The target is an SCP2 sterol-binding domain-containing protein from Alphaproteobacteria, possibly a single domain of it.

Target sequence: MLERLPDLVNGNAVLVRRGRHLSTTFLVEAGPRAWLVHVHEGRITSVEPGPFRMASWSFALRGTAEGWAKFWQPVPPPYYQDLFGLLRQGELRFEGDLLPLWANIVYVKGVMGALRGNRGEP

Starting nanobody, numbered sequentially along the chain: QVQLVEYGGGSVQAGGYLRLSCVASGSTSNIEKLGWYRQAPGKERELVASISSGGGTDYADSVKGRFTISRDNAKNTVYLQMNSLKPEDTAVYYCAALDIGRRVSIYWGQGTQVTVSS

Computed backbone of the complex, before any changes:
Amino acid sequence: MLERLPDLVNGNAVLVRRGRHLSTTFLVEAGPRAWLVHVHEGRITSVEPGPFRMASWSFALRGTAEGWAKFWQPVPPPYYQDLFGLLRQGELRFEGDLLPLWANIVYVKGVMGALRGNRGEP
Amino acid sequence: QVQLVEYGGGSVQAGGYLRLSCVASGSTSNIEKLGWYRQAPGKERELVASISSGGGTDYADSVKGRFTISRDNAKNTVYLQMNSLKPEDTAVYYCAALDIGRRVSIYWGQGTQVTVSS
């Protein structure tokens, strides 16, 4: 699950560098499941699975379980290859403060894609 | 392509009110989210409020209960009603639009100045 993100992301120097100006917490929701992803200068410092008691975040990636499942396949089906595809399919919403998300969209796409079992990833 | 023009900025005393509007023009059929951001001198631009095509809203904690966002889809217009204004609300206010058409993009207006004097 997303608890693997520190290992998958922090060992990828290119990805960390892309996110070097992002320090925030963002929410990921997959149907009934949710995680808080804590980021400091492009490194994932922790991932906290829900349920939450008193949590806050700057932006949220609220997706369906089905949409994320397709996105995380080693070879995603057409229209599910990236976050914008999920958005256009109605399987994902962006909520909250979109400014840090947009300024770091390539990084956030890389972080979410890091769980995919594609070739070439550490 | 989406163009955004803000209206309604100005000067007001603390405790007063203003209503901002932002008119979207161009290819507006795929705007999923409209919102207001603000930037005070020497600070980063920050979210004030946003509203999705389905009507869901987000507000910054500093404005909850004082500001109300709304949209008129027929006029492609988003409004920000700002009540109980404080000097710390002084900023340039920018309209923003998330377009989810062929190319997912965020568009920004040029901004309108809001000044709240004590």
């Amino acid at each position: 699950m997303l608890e693997r993100l520190p290992d998958l992301v922090n060992g990828n120097a290119v990805l960390v560098r892309r996110g070097r100006h992002l320090s925030t917490t963002f929410l990921v929701e997959a149907g009934p499941r949710a995680w808080l992803v804590h980021v400091h200068e492009g490194r994932i410092t922790s991932v906290e699975p829900g349920p939450f008691r008193m949590a806050s975040w700057s932006f949220a990636l609220r997706g369906t379980a089905e949409g994320w499942a397709k996105f995380w396949q080693p070879v995603p089906p057409p229209y599910y290859q990236d976050l914008f595809g999920l958005l256009r399919q109605g399987e994902l919403r962006f909520e909250g403060d979109l400014l840090p998300l947009w300024a770091n969209i390539v990084y956030v796409k890389g972080v979410m894609g890091a769980l995919r079992g594609n070739r070439g990833e550490p | 392509q989406v163009q955004l023009v803000e209206y309604g900025g100005g000067s007001v005393q603390a405790g007063g009110y203003l209503r901002l509007s932002c008119v979207a023009s161009g290819s507006t059929s795929n705007i999923e989210k409209l919102g207001w951001y603000r930037q005070a001198p020497g600070k980063e631009r920050e979210l004030v409020a946003s509203i999705s095509s389905g009507g869901g809203t987000d507000y910054a904690d500093s404005v909850k209960g004082r500001f109300t966002i709304s949209r008129d889809n027929a006029k492609n217009t988003v409004y920000l009603q700002m009540n109980s204004l404080k000097p710390e609300d002084t900023a340039v206010y920018y309209c923003a639009a998330l377009d989810i058409g062929r190319r997912v993009s965020i568009y920004w207006g040029q901004g309108t100045q809001v000044t709240v004097s004590s």

All structures and effects on binding described here come from computation, not experiment.

## Mutant 1: K33S+L98I

The binder's Lys33 (CDR1) rests against target Leu98, and the binder's own Leu98 (CDR3) against target Trp102. The mutant is predicted to associate far less readily than the starting design, which remains the incumbent. No reliable pose emerges. A shorter residue at 33 or earlier branching at 98 may loosen the packing against these helical target residues.

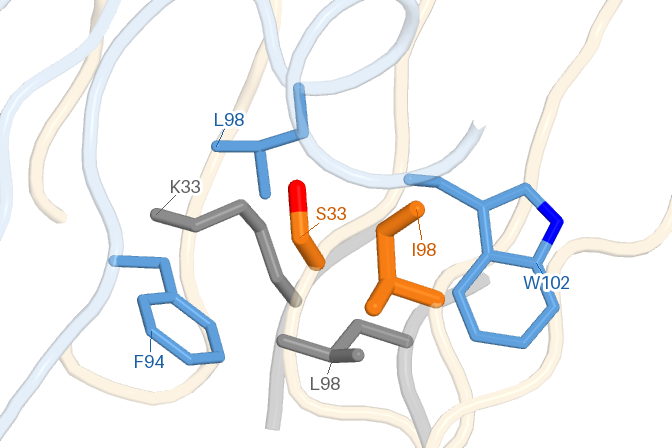
K33S+L98I near target Phe94, Leu98 and Trp102, with old side chains gray, new ones orange and target residues blue. Throughout, dashed lines are the polar contacts of just the one model drawn; a bond that most other predictions lack is treated as absent in the text.

## Mutant 2: D58S+G101S

Binder Asp58 (CDR2) hydrogen-bonds to the backbone of target Gly96, while the backbone of binder Gly101 (CDR3) bonds to target Arg88. D58S+G101S appears highly detrimental to predicted binding. The binder's placement becomes uncertain, perhaps because one of these polar links is disturbed.

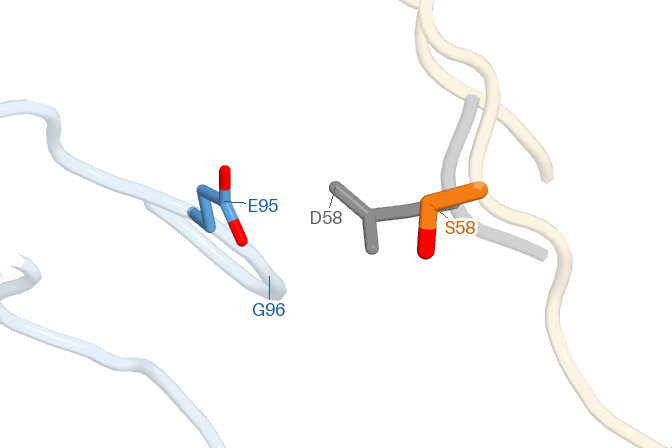
D58S beside target Glu95 and Gly96.

## Mutant 3: E32L+K33R

Both swaps lie in CDR1, where Glu32 has no stable target contact and Lys33 meets target Leu98. Relative to the incumbent, modelled binding deteriorates sharply, with no dependable pose. Arginine's broad charged tip may suit a leucine neighbor poorly, although E32L could also be responsible.

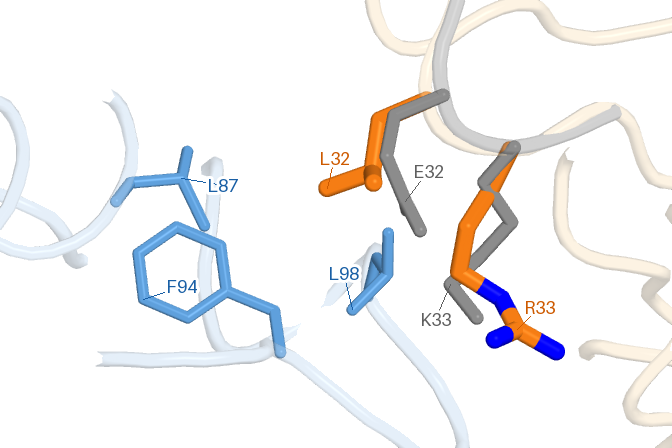
E32L+K33R overlaid on the earlier pose, with target Leu87, Phe94 and Leu98.

## Mutant 4: L98Y+S105G

In CDR3, Leu98 lies against target Trp102, which Ser105 only grazes. Modelled with the target, this variant is seemingly a much weaker binder and finds no clear docking position. Tyrosine may be too bulky here, or glycine may make the loop too flexible.

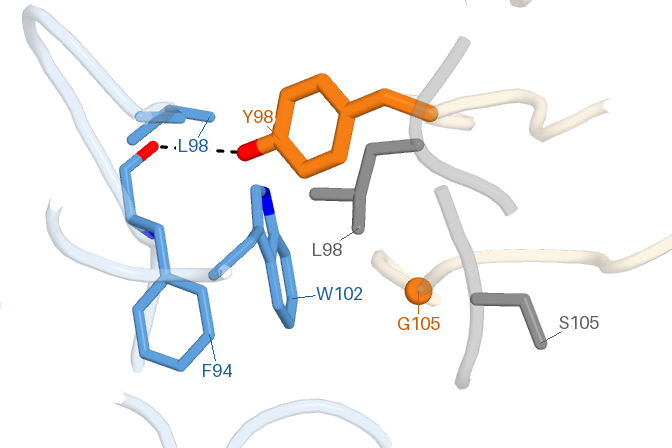
L98Y+S105G with target Phe94, Leu98 and Trp102.

## Mutant 5: K33W+S105K

Binder Lys33 contacts target Leu98, and binder Ser105 sits at the edge of target Trp102. Owing to K33W+S105K, the predicted complex strengthens greatly, and this mutant becomes the incumbent.

Trp33 keeps the Leu98 contact and adds a hydrogen bond to the backbone of target Gly96, whereas Lys105 still only brushes Trp102. Framework Tyr37 gains hydrogen bonds to target Asp97 and the Leu99 backbone, and binder Asp58 now also packs against Gly96. In CDR3, Val104 loses target Leu87 and Ile106 loses target Leu98. An indole offers both a broad nonpolar face and a hydrogen-bond donor, which plausibly suits a leucine next to exposed backbone, but the two swaps are not tested separately.

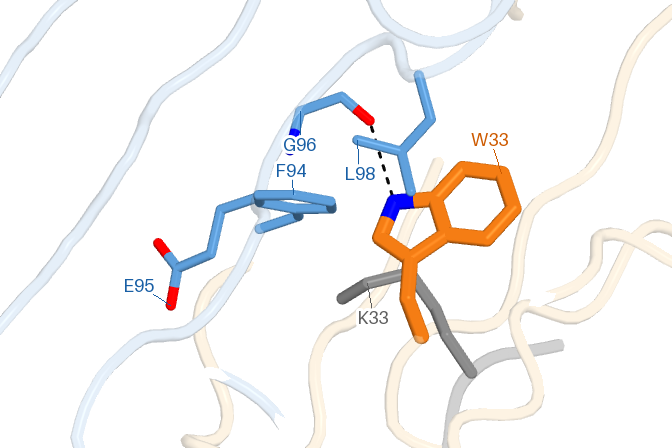
K33W with target Phe94, Glu95, Gly96 and Leu98.

## Mutant 6: S50M+G101L

Binder Ser50 (CDR2) lightly touches target Gly96, and binder Gly101 makes its backbone bond to target Arg88. S50M+G101L makes computed binding much weaker, and the pose is unresolved. Both swaps add considerable bulk, for which either site may lack room.

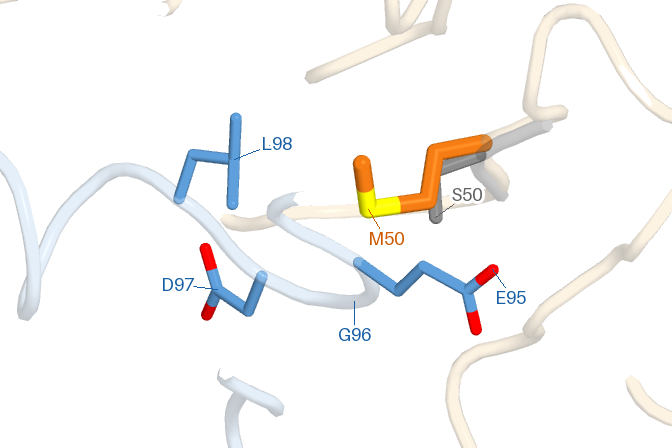
S50M overlaid on the earlier pose, with target Glu95, Gly96, Asp97 and Leu98.

## Mutant 7: G56M+L98N

Binder Gly56 (CDR2) grazes target Glu95, and in the incumbent the binder's Leu98 nestles against target Phe94 and Leu98. The mutant is expected to associate far less readily. It docks differently, with Met56 against target Ala65, Glu66 and Ala69 and Asn98 lacking a stable partner. Replacing leucine with a polar amide probably removes a hydrophobic anchor, though methionine may also favor the other site.

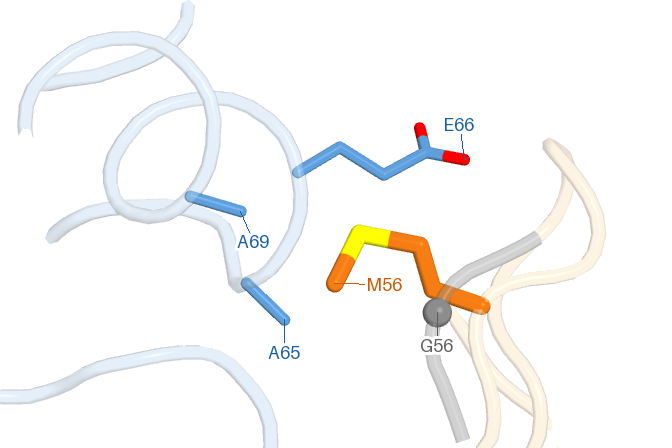
G56M with target Ala65, Glu66 and Ala69, the earlier binder superposed on the mutant's pose.

## Mutant 8: G54A+G101A

Binder Gly54 (CDR2) skims target Arg93, and binder Gly101 bonds to target Arg88. G54A+G101A appears essentially inconsequential for predicted binding and is not carried forward. Ala54 packs against Arg93, Ala101 retains the backbone bond, and binder Val104 regains target Leu87. Both sites seem to accept a methyl group, but the added contacts bring no clear benefit.

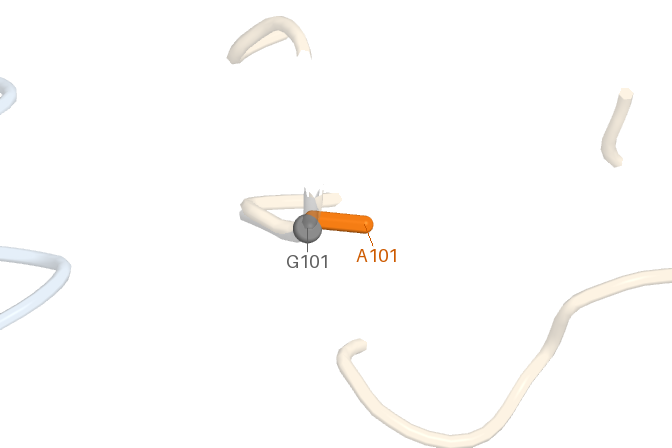
G101A, with no target residue close enough to be drawn.

## Mutant 9: S52A+I100G

Binder Ser52 (CDR2) lies along target strand residues Arg93 and Glu95, hydrogen-bonding to the latter, while Ile100 (CDR3) covers target Leu87. Relative to the incumbent, predicted binding deteriorates severely, and no trustworthy pose remains. The pair removes both a hydroxyl and a hydrophobic side chain, and either loss could account for this.

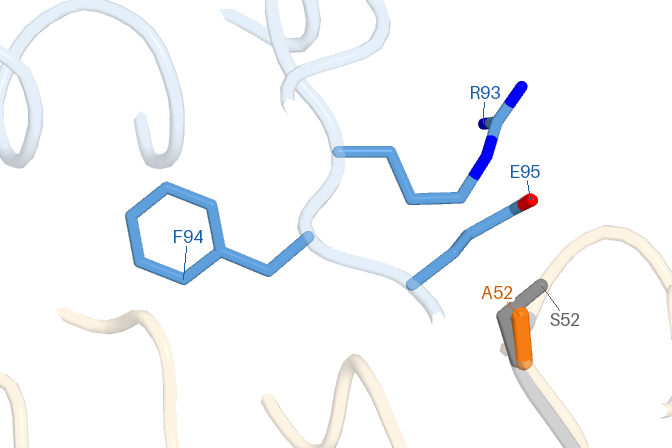
S52A overlaid on the earlier pose, with target Arg93, Phe94 and Glu95.

## Mutant 10: S53P+R103K

Binder Ser53 (CDR2) and Arg103 (CDR3) make only glancing contact with target Arg93 and Arg88, respectively. In the model, the variant is seemingly a far weaker binder, without a settled pose. Such slight contacts do not explain the result, although proline could distort CDR2.

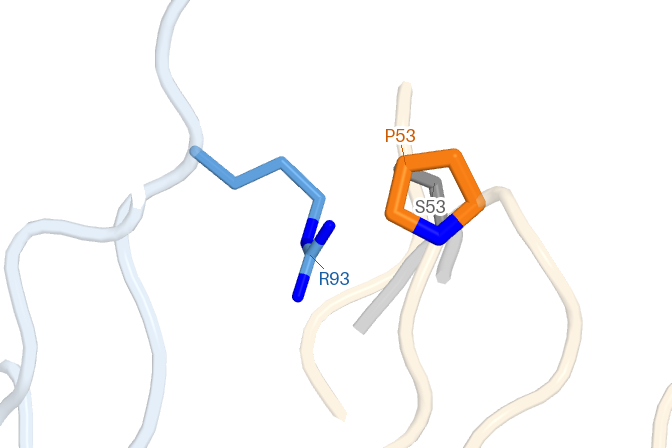
S53P beside target Arg93.

## Mutant 11: G54S+G101P

Binder Gly54 borders target Arg93, and the Gly101 backbone engages target Arg88. With G54S+G101P, the computed complex weakens greatly and its geometry becomes uncertain. Since alanine is tolerated at both sites, losing glycine is unlikely to be the whole cause. Proline restricts the backbone and lacks an amide hydrogen, so it may disrupt the link to Arg88.

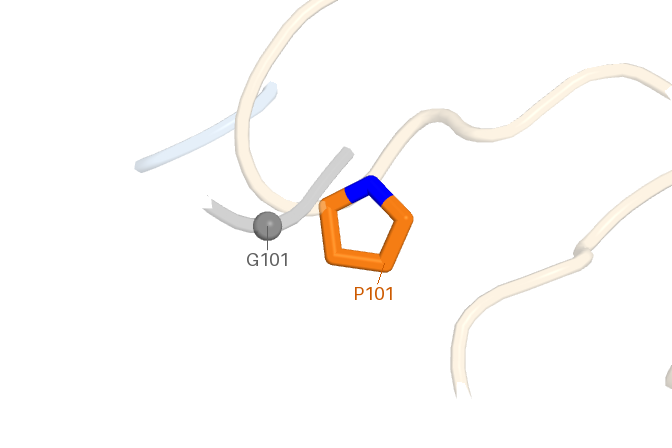
G101P, with no target residue within drawing range.

## Mutant 12: L98V+K105L

The binder's Leu98 contacts target Phe94 and Leu98, while its Lys105 is peripheral to target Trp102. L98V+K105L makes predicted binding much weaker, leaving no reliable pose. Valine may be too short to fill leucine's place, though the lost charge at 105 could also matter.

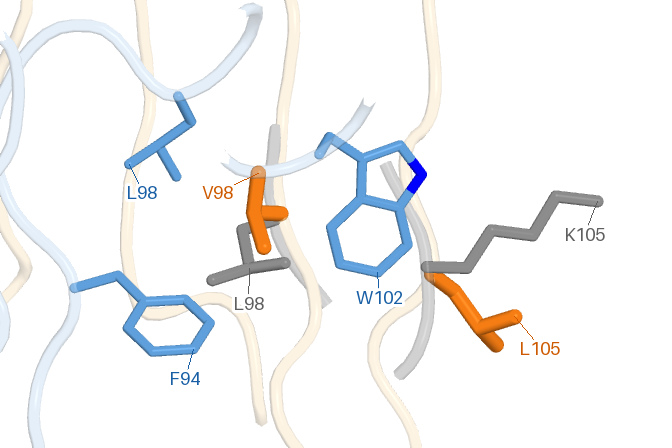
L98V+K105L overlaid on the earlier pose, with target Phe94, Leu98 and Trp102.

## Mutant 13: S52N+L98E

Binder Ser52 bonds to target Glu95, and binder Leu98 sits against target Phe94 and Leu98. The mutant is predicted to associate far less readily than the incumbent and cannot be placed with confidence. A carboxylate among nonpolar side chains is probably costly, and asparagine may not reproduce serine's close fit to the strand.

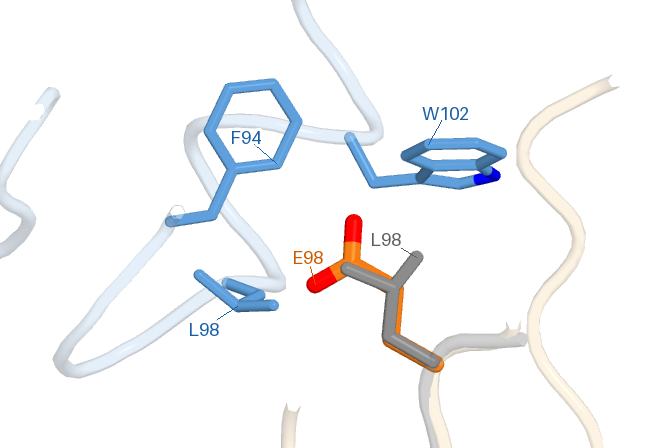
L98E overlaid on the earlier pose, with target Phe94, Leu98 and Trp102.

## Mutant 14: G56Y+G101L

Binder Gly56 lies just within reach of target Glu95, and binder Gly101 bonds to target Arg88. G56Y+G101L appears strongly detrimental to modelled binding, and the pose is ill-defined. Leu101 has now fared badly with two different partners, suggesting that this loop position needs a very small residue, though tyrosine's role is unknown.

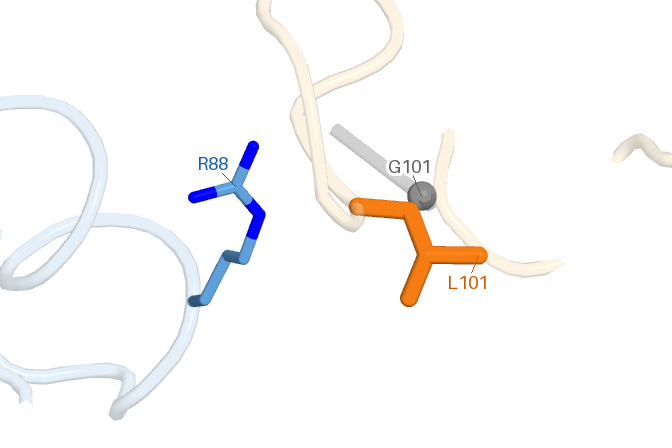
G101L overlaid on the earlier pose, near target Arg88.

## Mutant 15: S50T+V104W

Binder Ser50 brushes target Gly96, and Val104 (CDR3) fits against target Phe84 and Trp102. Relative to the incumbent, computed binding deteriorates steeply, with no convincing pose. Tryptophan may overfill the space beside these two aromatic rings, or threonine's extra methyl may crowd the Gly96 loop.

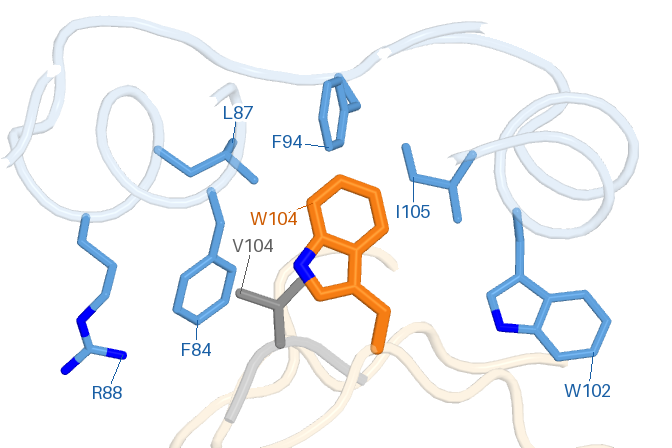
V104W among target Phe84, Leu87, Arg88, Phe94, Trp102 and Ile105.

## Mutant 16: G56R+D58T

In CDR2, Gly56 grazes target Glu95, while Asp58 packs against target Gly96 and hydrogen-bonds to its backbone. Modelled in complex, the variant is seemingly a stronger binder, and it becomes the incumbent.

Arg56 forms a salt bridge with Glu95 and packs against both it and target Arg62, despite the latter's like charge. Thr58 keeps the Gly96 packing but not the hydrogen bond. The new ion pair plausibly outweighs these costs, and removing a negative charge near target Glu95 and Asp97 may also help. Neither swap is tested alone.

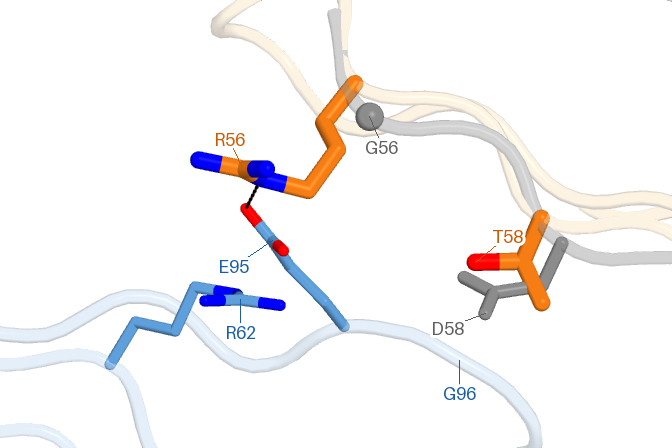
G56R+D58T with target Arg62, Glu95 and Gly96.

## Mutant 17: R103Q+V104D

Binder Arg103 only skims target Arg88, whereas binder Val104 contacts target Phe84 and Trp102. Owing to R103Q+V104D, the predicted complex weakens greatly. The pose shifts, neither new residue holds a stable contact, and binder Ser52 loses its packing against target Arg93 and Glu95. Aspartate is probably a poor partner for the aromatic patch, and the displacement is felt as far away as CDR2.

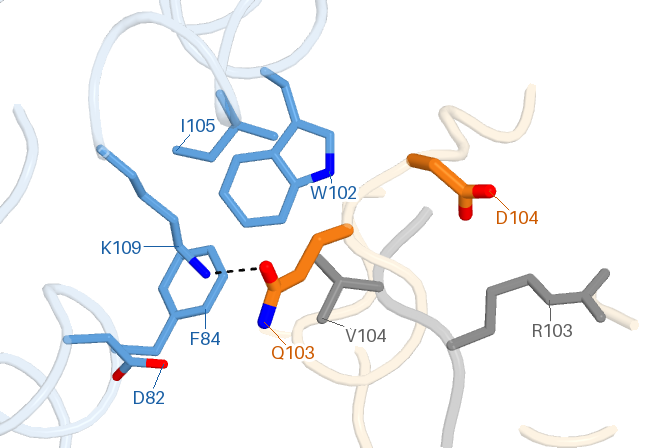
R103Q+V104D with target Asp82, Phe84, Trp102, Ile105 and Lys109, the earlier binder superposed on the mutant's pose.

## Mutant 18: W33R+R56G

Binder Trp33 engages target Leu98 and the Gly96 backbone, and binder Arg56 pairs with target Glu95. W33R+R56G makes predicted binding far weaker, with no secure pose. Gly56 was compatible with a defined complex earlier, so suspicion falls mainly on exchanging the indole for a flexible, charged side chain, although the salt bridge is also removed.

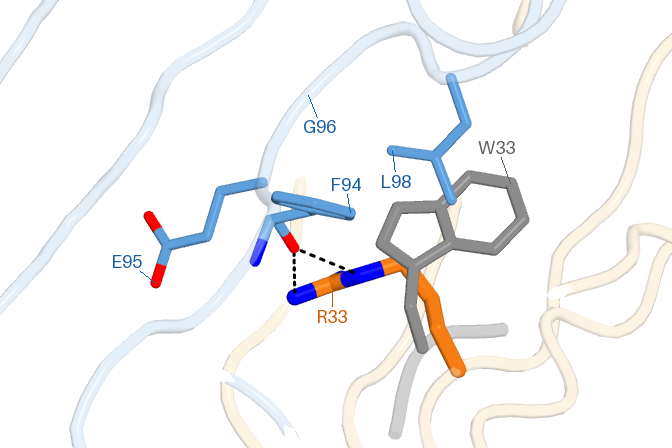
W33R with target Phe94, Glu95, Gly96 and Leu98.

## Mutant 19: T58V+L98F

Binder Thr58 rests on target Gly96, and binder Leu98 on target Phe94 and Leu98. The mutant is expected to associate far less readily, and its placement is unresolved. Valine preserves threonine's shape but drops the hydroxyl, while phenylalanine adds a rigid ring. Smaller, polar and aromatic replacements at 98 have all fared badly, which suggests a shape-specific fit, though each came with a second swap.

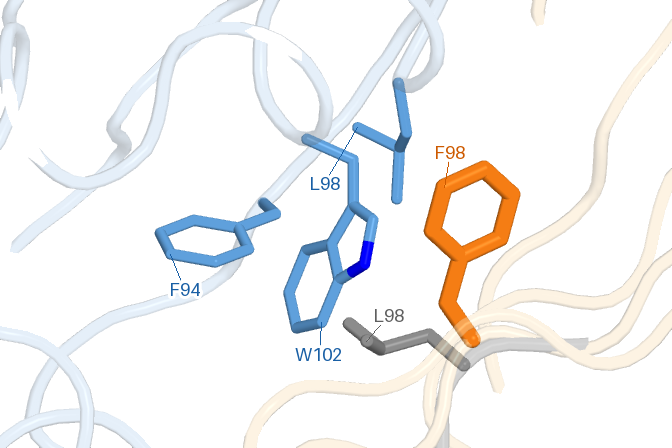
L98F overlaid on the earlier pose, with target Phe94, Leu98 and Trp102.

## Final design and target preferences

The best design is mutant 16, which carries K33W+G56R+D58T+S105K. It has a confidently modelled interface and is predicted to bind far better than the starting nanobody.

Final sequence: QVQLVEYGGGSVQAGGYLRLSCVASGSTSNIEWLGWYRQAPGKERELVASISSGGRTTYADSVKGRFTISRDNAKNTVYLQMNSLKPEDTAVYYCAALDIGRRVKIYWGQGTQVTVSS

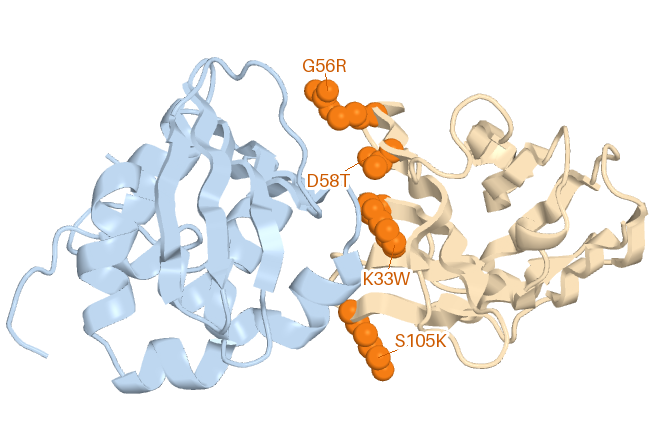
The final complex, with the target pale blue, the binder pale orange and the side chains that differ from the start as orange spheres.

On the target's helical face and neighboring Phe94, the predictions favor closely fitted nonpolar side chains from CDR3. Binder Leu98 meets target Phe94 and Leu98, Ile100 meets Leu87, Val104 meets Phe84 and Trp102, and Ile106 also meets Trp102. The backbone of binder Gly101 and Arg102 bonds to target Arg88, with glycine or alanine acceptable at 101.

Around the target's Gly96 loop, they favor aromatic residues that can also hydrogen-bond. Binder Trp33 links the Gly96 backbone with target Leu98, and Tyr37 bonds to Asp97 and the backbone of Leu98 and Leu99. Framework Arg45 and Trp108 flank target Leu99, and Leu47 rests on Asp97, although no framework position is varied. Along the target's strand and into that loop, the favored CDR2 has a small serine at 52, arginine at 56 to pair with Glu95, and threonine at 58 against Gly96.

The predictions disfavor replacing the binder's Leu98, putting serine or arginine at 33, trimming Ile100, adding charge or bulk at 104, enlarging Ser50, introducing proline at 53, or going beyond alanine at 101. Because every mutant combines two swaps, each of these single-position preferences remains an inference.